A binder for the DUF1844 domain-containing protein faced a mixed chemical problem. The helices at this site presented nonpolar side chains among acidic and other polar ones, and burying the former risked stripping water from the latter without supplying new partners. Every binding outcome below was a prediction drawn from a modelled interface, with structures and results alike computed rather than measured.

Target sequence: MSDDFLGDELDGSGHADGDSTALSEAQAALDDARRRIAEAPAQVVVVNHVMGLYELAAIHLSSTPPKLTEASLAIDAMAAIVERLGERLGEHTETMRDALGNIQMVFVALQSKQG

Starting nanobody (VHH): QVQLVESGGGLVQPGGSLRLSCVASGFLALLNPFIPTGWFRQAPGKEREGLSRIRGGSDGLTSYSDSVKGRFTISRDNAKNTVYLQMNSLKPEDTAVYYCARSGSFFGYAGDYAYWGQGTQVTVSS

Predicted complex (target, then binder):
Amino acid sequence: MSDDFLGDELDGSGHADGDSTALSEAQAALDDARRRIAEAPAQVVVVNHVMGLYELAAIHLSSTPPKLTEASLAIDAMAAIVERLGERLGEHTETMRDALGNIQMVFVALQSKQG
Amino acid sequence: QVQLVESGGGLVQPGGSLRLSCVASGFLALLNPFIPTGWFRQAPGKEREGLSRIRGGSDGLTSYSDSVKGRFTISRDNAKNTVYLQMNSLKPEDTAVYYCARSGSFFGYAGDYAYWGQGTQVTVSS
Repeated sequence: MSDDFLGDELDGSGHADGDSTALSEAQAALDDARRRIAEAPAQVVVVNHVMGLYELAAIHLSSTPPKLTEASLAIDAMAAIVERLGERLGEHTETMRDALGNIQMVFVALQSKQG
Repeated sequence: QVQLVESGGGLVQPGGSLRLSCVASGFLALLNPFIPTGWFRQAPGKEREGLSRIRGGSDGLTSYSDSVKGRFTISRDNAKNTVYLQMNSLKPEDTAVYYCARSGSFFGYAGDYAYWGQGTQVTVSS
């Protein structure tokens, strides 16, 4: 499944005219998200979650001071998934491996600065 | 501080060219190679319009709206934590504030871009 740049924008243009309208649009957005998950290949959905772990690690590593313990949990979770699944991540396999390597290198660099 | 910062806007004559830059800092810089970035614009009195997107990863798959396809090119320089929009054959209707945004998810099933720059003005007029 390919990204639909224009489709995402149309979905995100929901109706937000008041509290009752906001609640209706929140439910419609949840229904739309559920439908996309059901229609998407599992590998694409899994990749989305893997990159959520990357973002979590990046946030903690970019904190002042860096939160190394919090970041390491996210990194280890990401590594477990990427390494176990390997080529089952489809066309995104190399991107996930590159991301994991990158965040691991950032972690090590920050860890070595900790006296 | 965590930011996306656009630059490269300005005044240009019809038919001219501009290159916009979107520079990421903080954790957003770490996302630059791996999470999609998009360009958007909003003209006075109009709704915000999506223009172009570059997906993460080495293939860097790109997409364009019909209004800019063939004239605009998105690209990424990971070493500089920067995404570019090269705008050629500019027309008066391209006049707008241009924004870059970073997706909040790889696939976008939440439907929204989560991180936005403050925008840069592009004006196309003689």

Residues were numbered sequentially along each chain, not by an antibody scheme. All mutations were in the binder, and each candidate was built from and compared with the current lead, initially the starting nanobody.

## Candidate 1: G108P

G108, in CDR3, had no stable contact with the target. Replacing it with proline caused a large predicted loss, and the starting design stayed. No reliable binding pose emerged. Proline restricts the backbone far more than glycine does, so it may have disturbed the loop in this background.

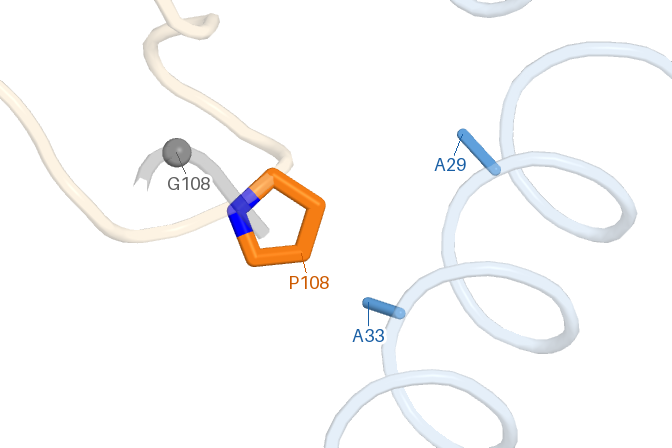
G108P is laid onto the earlier pose near target A29 and A33, with the old residue gray, the new one orange and target residues blue. Dashes in these pictures mark polar contacts in a single prediction; the text follows the consensus of the predictions, so the two can differ.

## Candidate 2: R55Y+Y109R

R55 in CDR2 grazed target E91 and H92, while Y109 in CDR3 grazed target R36 and N48. The pair brought a large predicted loss and was dropped. The binder could not be placed with confidence, and such faint original contacts did not explain why.

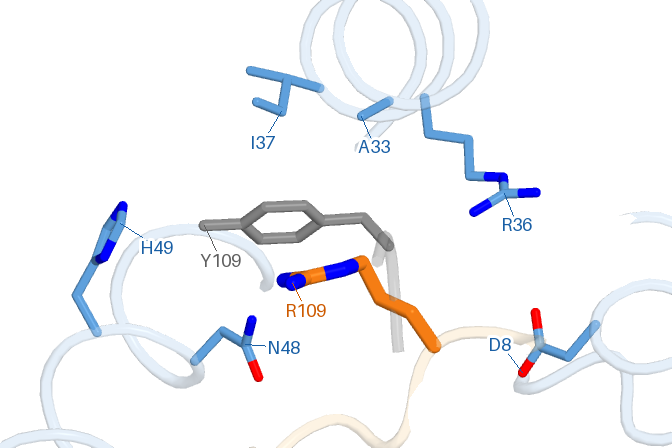
Y109R is laid onto the earlier pose near target D8, R36 and N48.

## Candidate 3: F34Y

F34 in CDR1 lay against target M51, Y54, D98, A99 and N102. Adding a hydroxyl gave a predicted gain, making this the current lead. Y34 kept most of that packing, exchanged target N102 for T95, and hydrogen-bonded to D98. Tyrosine plausibly suited a nonpolar patch with an acidic edge.

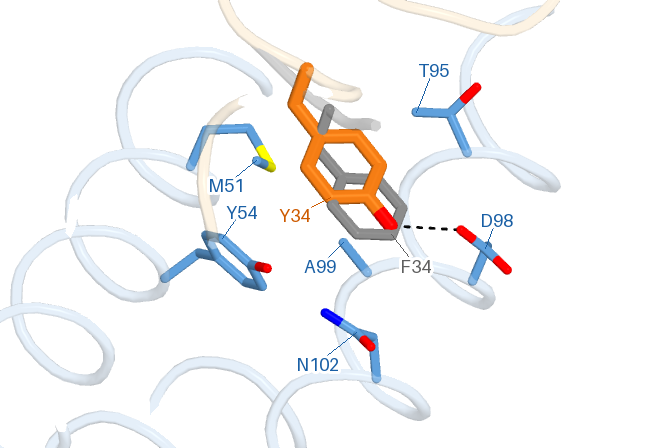
F34Y is shown among target M51, Y54, T95, D98, A99 and N102.

## Candidate 4: F27L+R53W

F27 in CDR1 covered target A58 and I59 and made a backbone hydrogen bond to S62, while R53 in CDR2 rested on target F5. A large predicted loss followed, leaving the current lead in place. No dependable pose was found. Leucine may have covered too little, or tryptophan may have been too bulky.

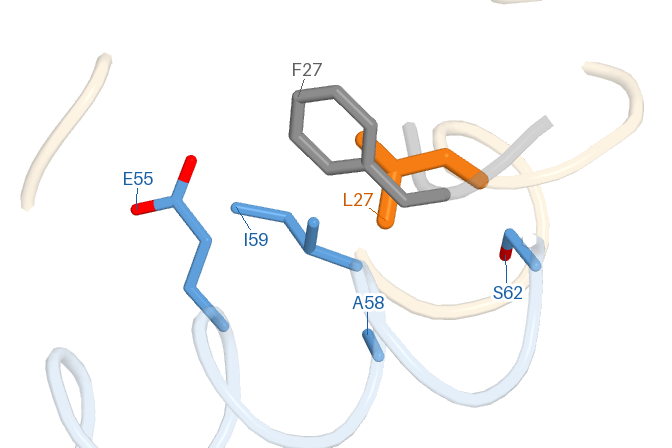
F27L is shown beside target E55, A58, I59 and S62.

## Candidate 5: I35F+R53V

In the current lead, I35 of CDR1 lacked a lasting contact, and R53 leaned on target F5. The result was a predicted gain, and both mutations were carried forward with F34Y. The pose shifted, with F35 settling against target M51 and Y54 and V53 finding no steady partner. The new ring probably buried more nonpolar surface, although neither mutation was tested alone.

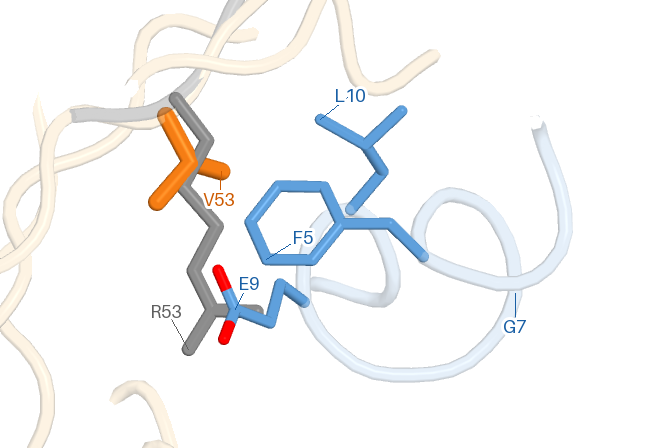
R53V is shown near target F5, G7, E9 and L10.

## Candidate 6: L30Q

L30 in CDR1 touched target A58 and made a backbone hydrogen bond to Y54. Glutamine produced a large predicted loss and was rejected. The binder moved, leaving Q30 only brushing target V106. A polar amide was probably a poor substitute for leucine against the target's alanine.

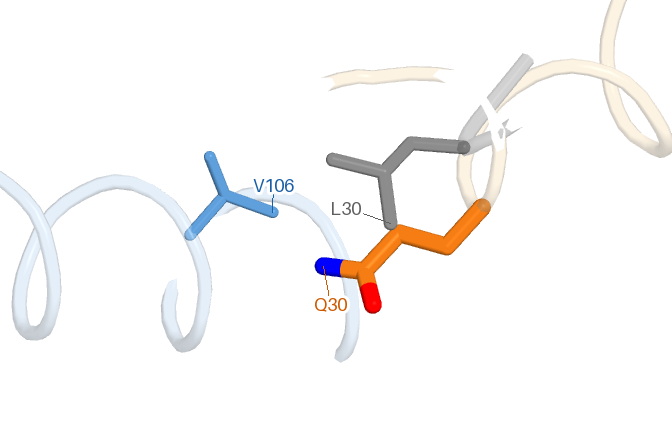
L30Q is shown near target V106, with the old binder laid onto the new pose.

## Candidate 7: Y34K+Y115H

Y34 contacted target M51, Y54, T95 and A99 and hydrogen-bonded to D98, while Y115 in CDR3 hydrogen-bonded to target E55. The predicted loss was large, and the current lead stood. The model offered no trustworthy pose. Putting a charged chain in place of a well-packed ring at position 34 was a likely cause, though the histidine may have contributed.

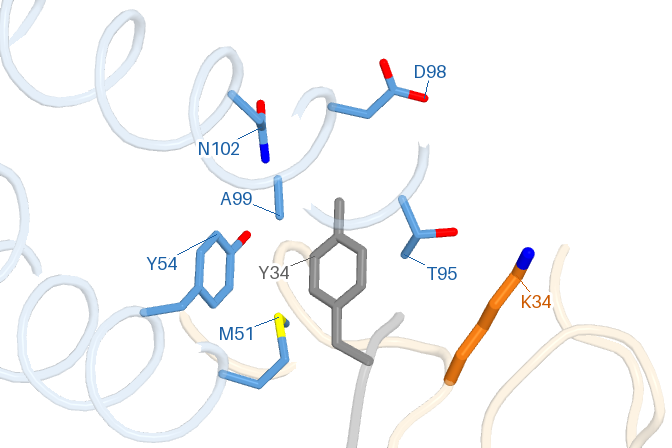
Y34K is shown with target M51, Y54, D98 and A99.

## Candidate 8: L31M+V53I

L31 in CDR1 sat against target Y54 and E55, whereas V53 had no regular partner. Predicted binding was essentially unchanged, and neither mutation was kept. In a shifted pose, I53 reached target L6 and L10, but M31 retained only target E55, and binder Y34 lost target T95. The added and lost packing may have cancelled.

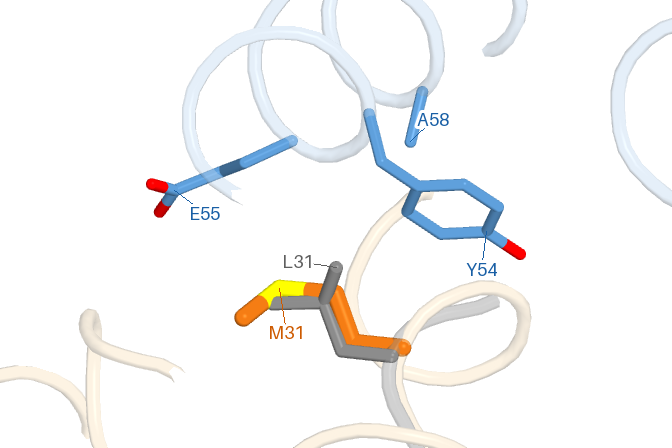
L31M is shown beside target Y54, E55 and A58.

## Candidate 9: A110R+Y115H

A110 in CDR3 skimmed target R36, and Y115 held its hydrogen bond to target E55. The prediction stayed about level, so the current lead remained. R110 formed a salt bridge with target D11, and binder Y109 gained a hydrogen bond to target N48. However, H115 scarcely reached target E55, and binder F35 left target Y54. The new polar contacts perhaps just offset these costs.

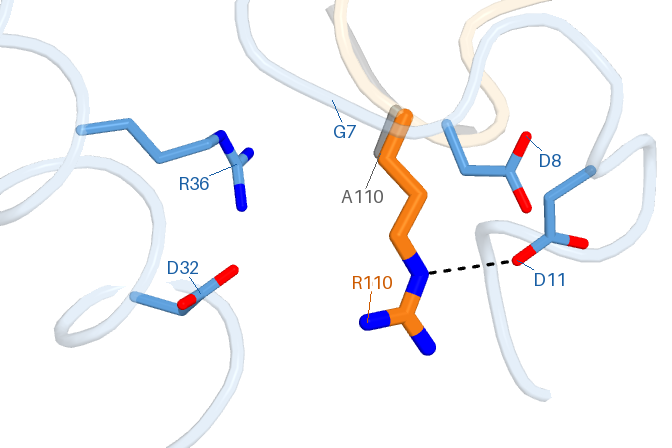
A110R is shown near target D8, D11, D32 and R36.

## Candidate 10: Y34F

This mutation removed the hydroxyl that linked Y34 to target D98. There was no appreciable predicted gain or loss, and tyrosine was retained. F34 still nestled against target M51, Y54, D98 and A99, and reached N102. The ring apparently did most of the work, with the hydroxyl's earlier benefit depending on the background.

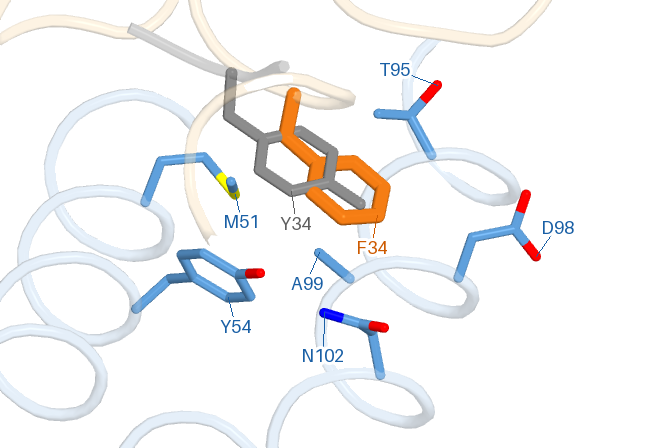
Y34F is shown among target M51, Y54, D98, A99 and N102.

## Candidate 11: F106Y+G108P

F106 in CDR3 fitted against target V47, M51, H92, T95 and M96, with a backbone hydrogen bond to N48. Binder G108 had no stable contact. Together the mutations yielded a predicted gain, and this became the current lead.

Y106 kept the packing and hydrogen-bonded to target H92, though the bond to N48 was no longer seen. P108 grazed target E9, and binder G111 gained a backbone-to-backbone hydrogen bond with target D11. Proline had been costly in the starting design, so its effect probably depended on the surrounding sequence. The credit could not be divided between the two mutations.

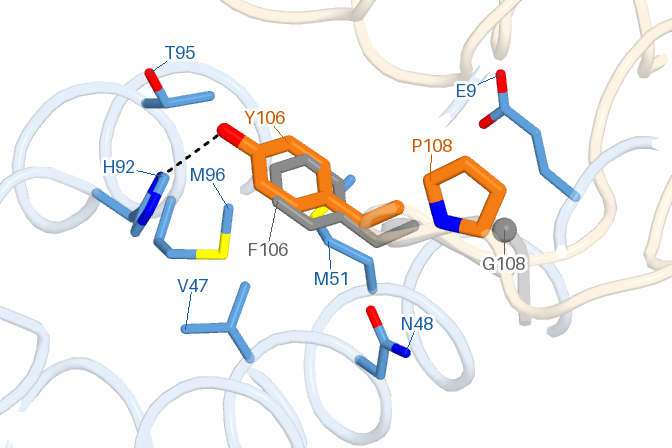
F106Y+G108P is shown with target E9, V47, N48, M51, H92, T95 and M96.

## Candidate 12: L31W+Y115P

L31 lay on target Y54 and E55, and Y115 hydrogen-bonded to that same glutamate. The candidate suffered a large predicted loss and was set aside. W31 contacted target E55, A58 and I59, P115 had no steady contact, and binder F27 lost its hydrogen bond to target S62. Tryptophan may have crowded F27, while proline could not replace the tyrosine's hydrogen bond.

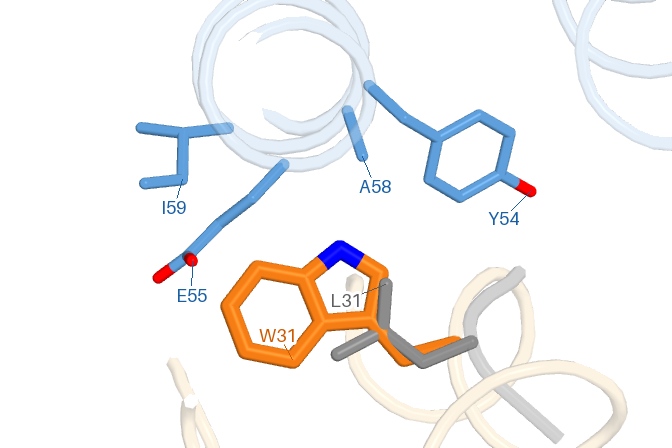
L31W is shown beside target Y54, E55, A58 and I59.

## Candidate 13: S105R+Y109A

Both CDR3 residues lightly touched target N48, and Y109 also brushed target R36. Predicted binding hardly moved, and the current lead was kept. R105 still only grazed target N48, as A109 did target D8, suggesting that both positions were peripheral.

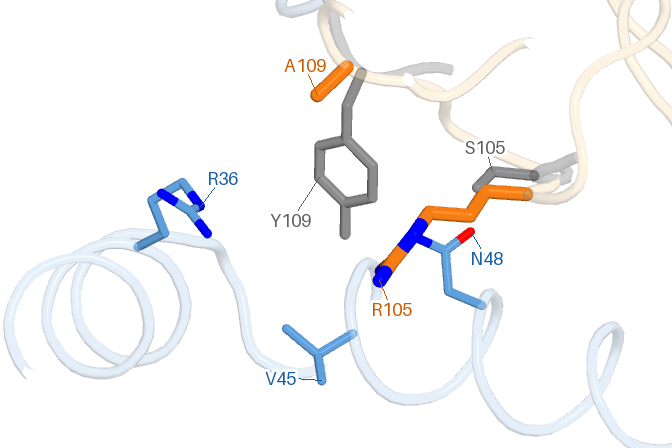
S105R+Y109A is shown near target R36, V45 and N48.

## Candidate 14: F35E+Y115F

F35 covered target M51 and Y54, while Y115 hydrogen-bonded to target E55. These mutations led to a large predicted loss and were discarded. The pose shifted, E35 lay close to target E55, F115 made no lasting contact, and binder F27 slid off target A58 and I59. Repulsion between the glutamates probably compounded the loss of packing and of the hydrogen bond.

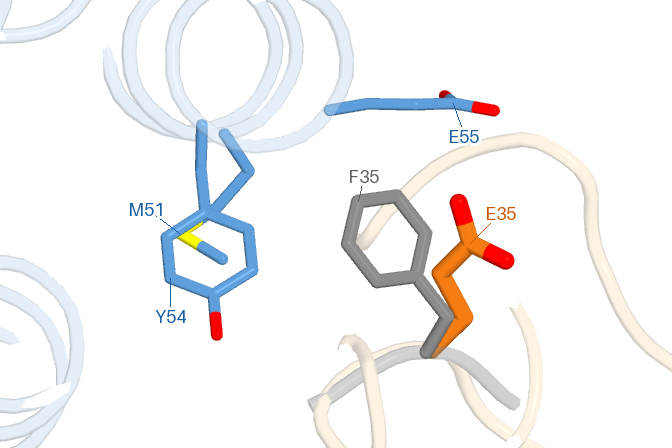
F35E is shown with target M51, Y54 and E55.

## Candidate 15: F107Y

F107 in CDR3 rested against target V44, V47, N48 and H92, with a backbone hydrogen bond to N48. Tyrosine was predicted to be roughly neutral and was not adopted. Y107 kept the backbone bond, hydrogen-bonded to target H92 and reached S2, but gave up packing against target V47 and N48, apparently an even trade.

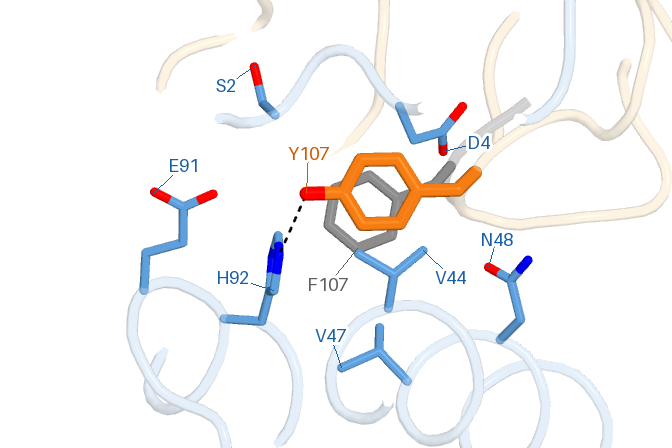
F107Y is shown among target S2, V44, V47, N48 and H92.

## Candidate 16: L30E+Y34P

L30 engaged target Y54 and A58, and Y34 lay against target M51, Y54, T95 and A99. The outcome was a large predicted loss, so the current lead held. E30 had no stable contact, both P34 and binder L31 lost target Y54, and binder F27 lost its hydrogen bond to target S62. The added charge and the missing aromatic ring may both have unsettled CDR1.

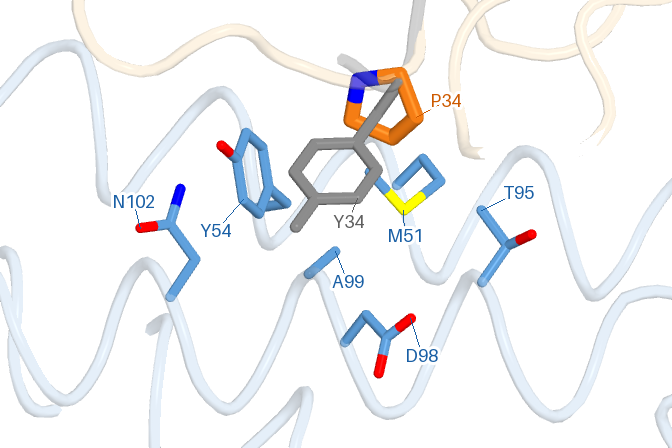
Y34P is shown with target M51, Y54, T95 and A99.

## The resulting design

Candidate 11 was the best overall, carrying F34Y+I35F+R53V+F106Y+G108P. It had a confidently modelled interface and a large predicted gain over the start.

Final sequence: QVQLVESGGGLVQPGGSLRLSCVASGFLALLNPYFPTGWFRQAPGKEREGLSVIRGGSDGLTSYSDSVKGRFTISRDNAKNTVYLQMNSLKPEDTAVYYCARSGSYFPYAGDYAYWGQGTQVTVSS

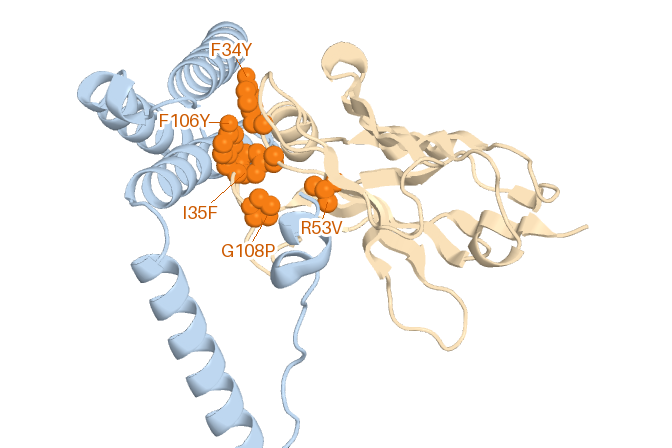
The final complex is shown with the target pale blue, the binder pale orange and side chains that differ from the start as orange spheres.

The predictions favored aromatic side chains gathered around target M51: tyrosine or phenylalanine at binder positions 34 and 107, phenylalanine at 35 and tyrosine at 106. Nonpolar F27, L30 and L31 in CDR1 extended the interface along the target helix from Y54 to S62. Hydrogen bonds completed it, joining binder Y106 to target H92, Y115 to target E55, and the backbones of F107 and G111 to target N48 and D11, respectively.

The predictions disfavored polar or charged replacements at binder position 30. They also disfavored combinations that put lysine or proline at 34, glutamate at 35, tryptophan at 31 or 53, or proline or phenylalanine at 115, although those effects were never isolated. Added charge was tolerated at peripheral positions 105 and 110, while the favored center remained aromatic and uncharged.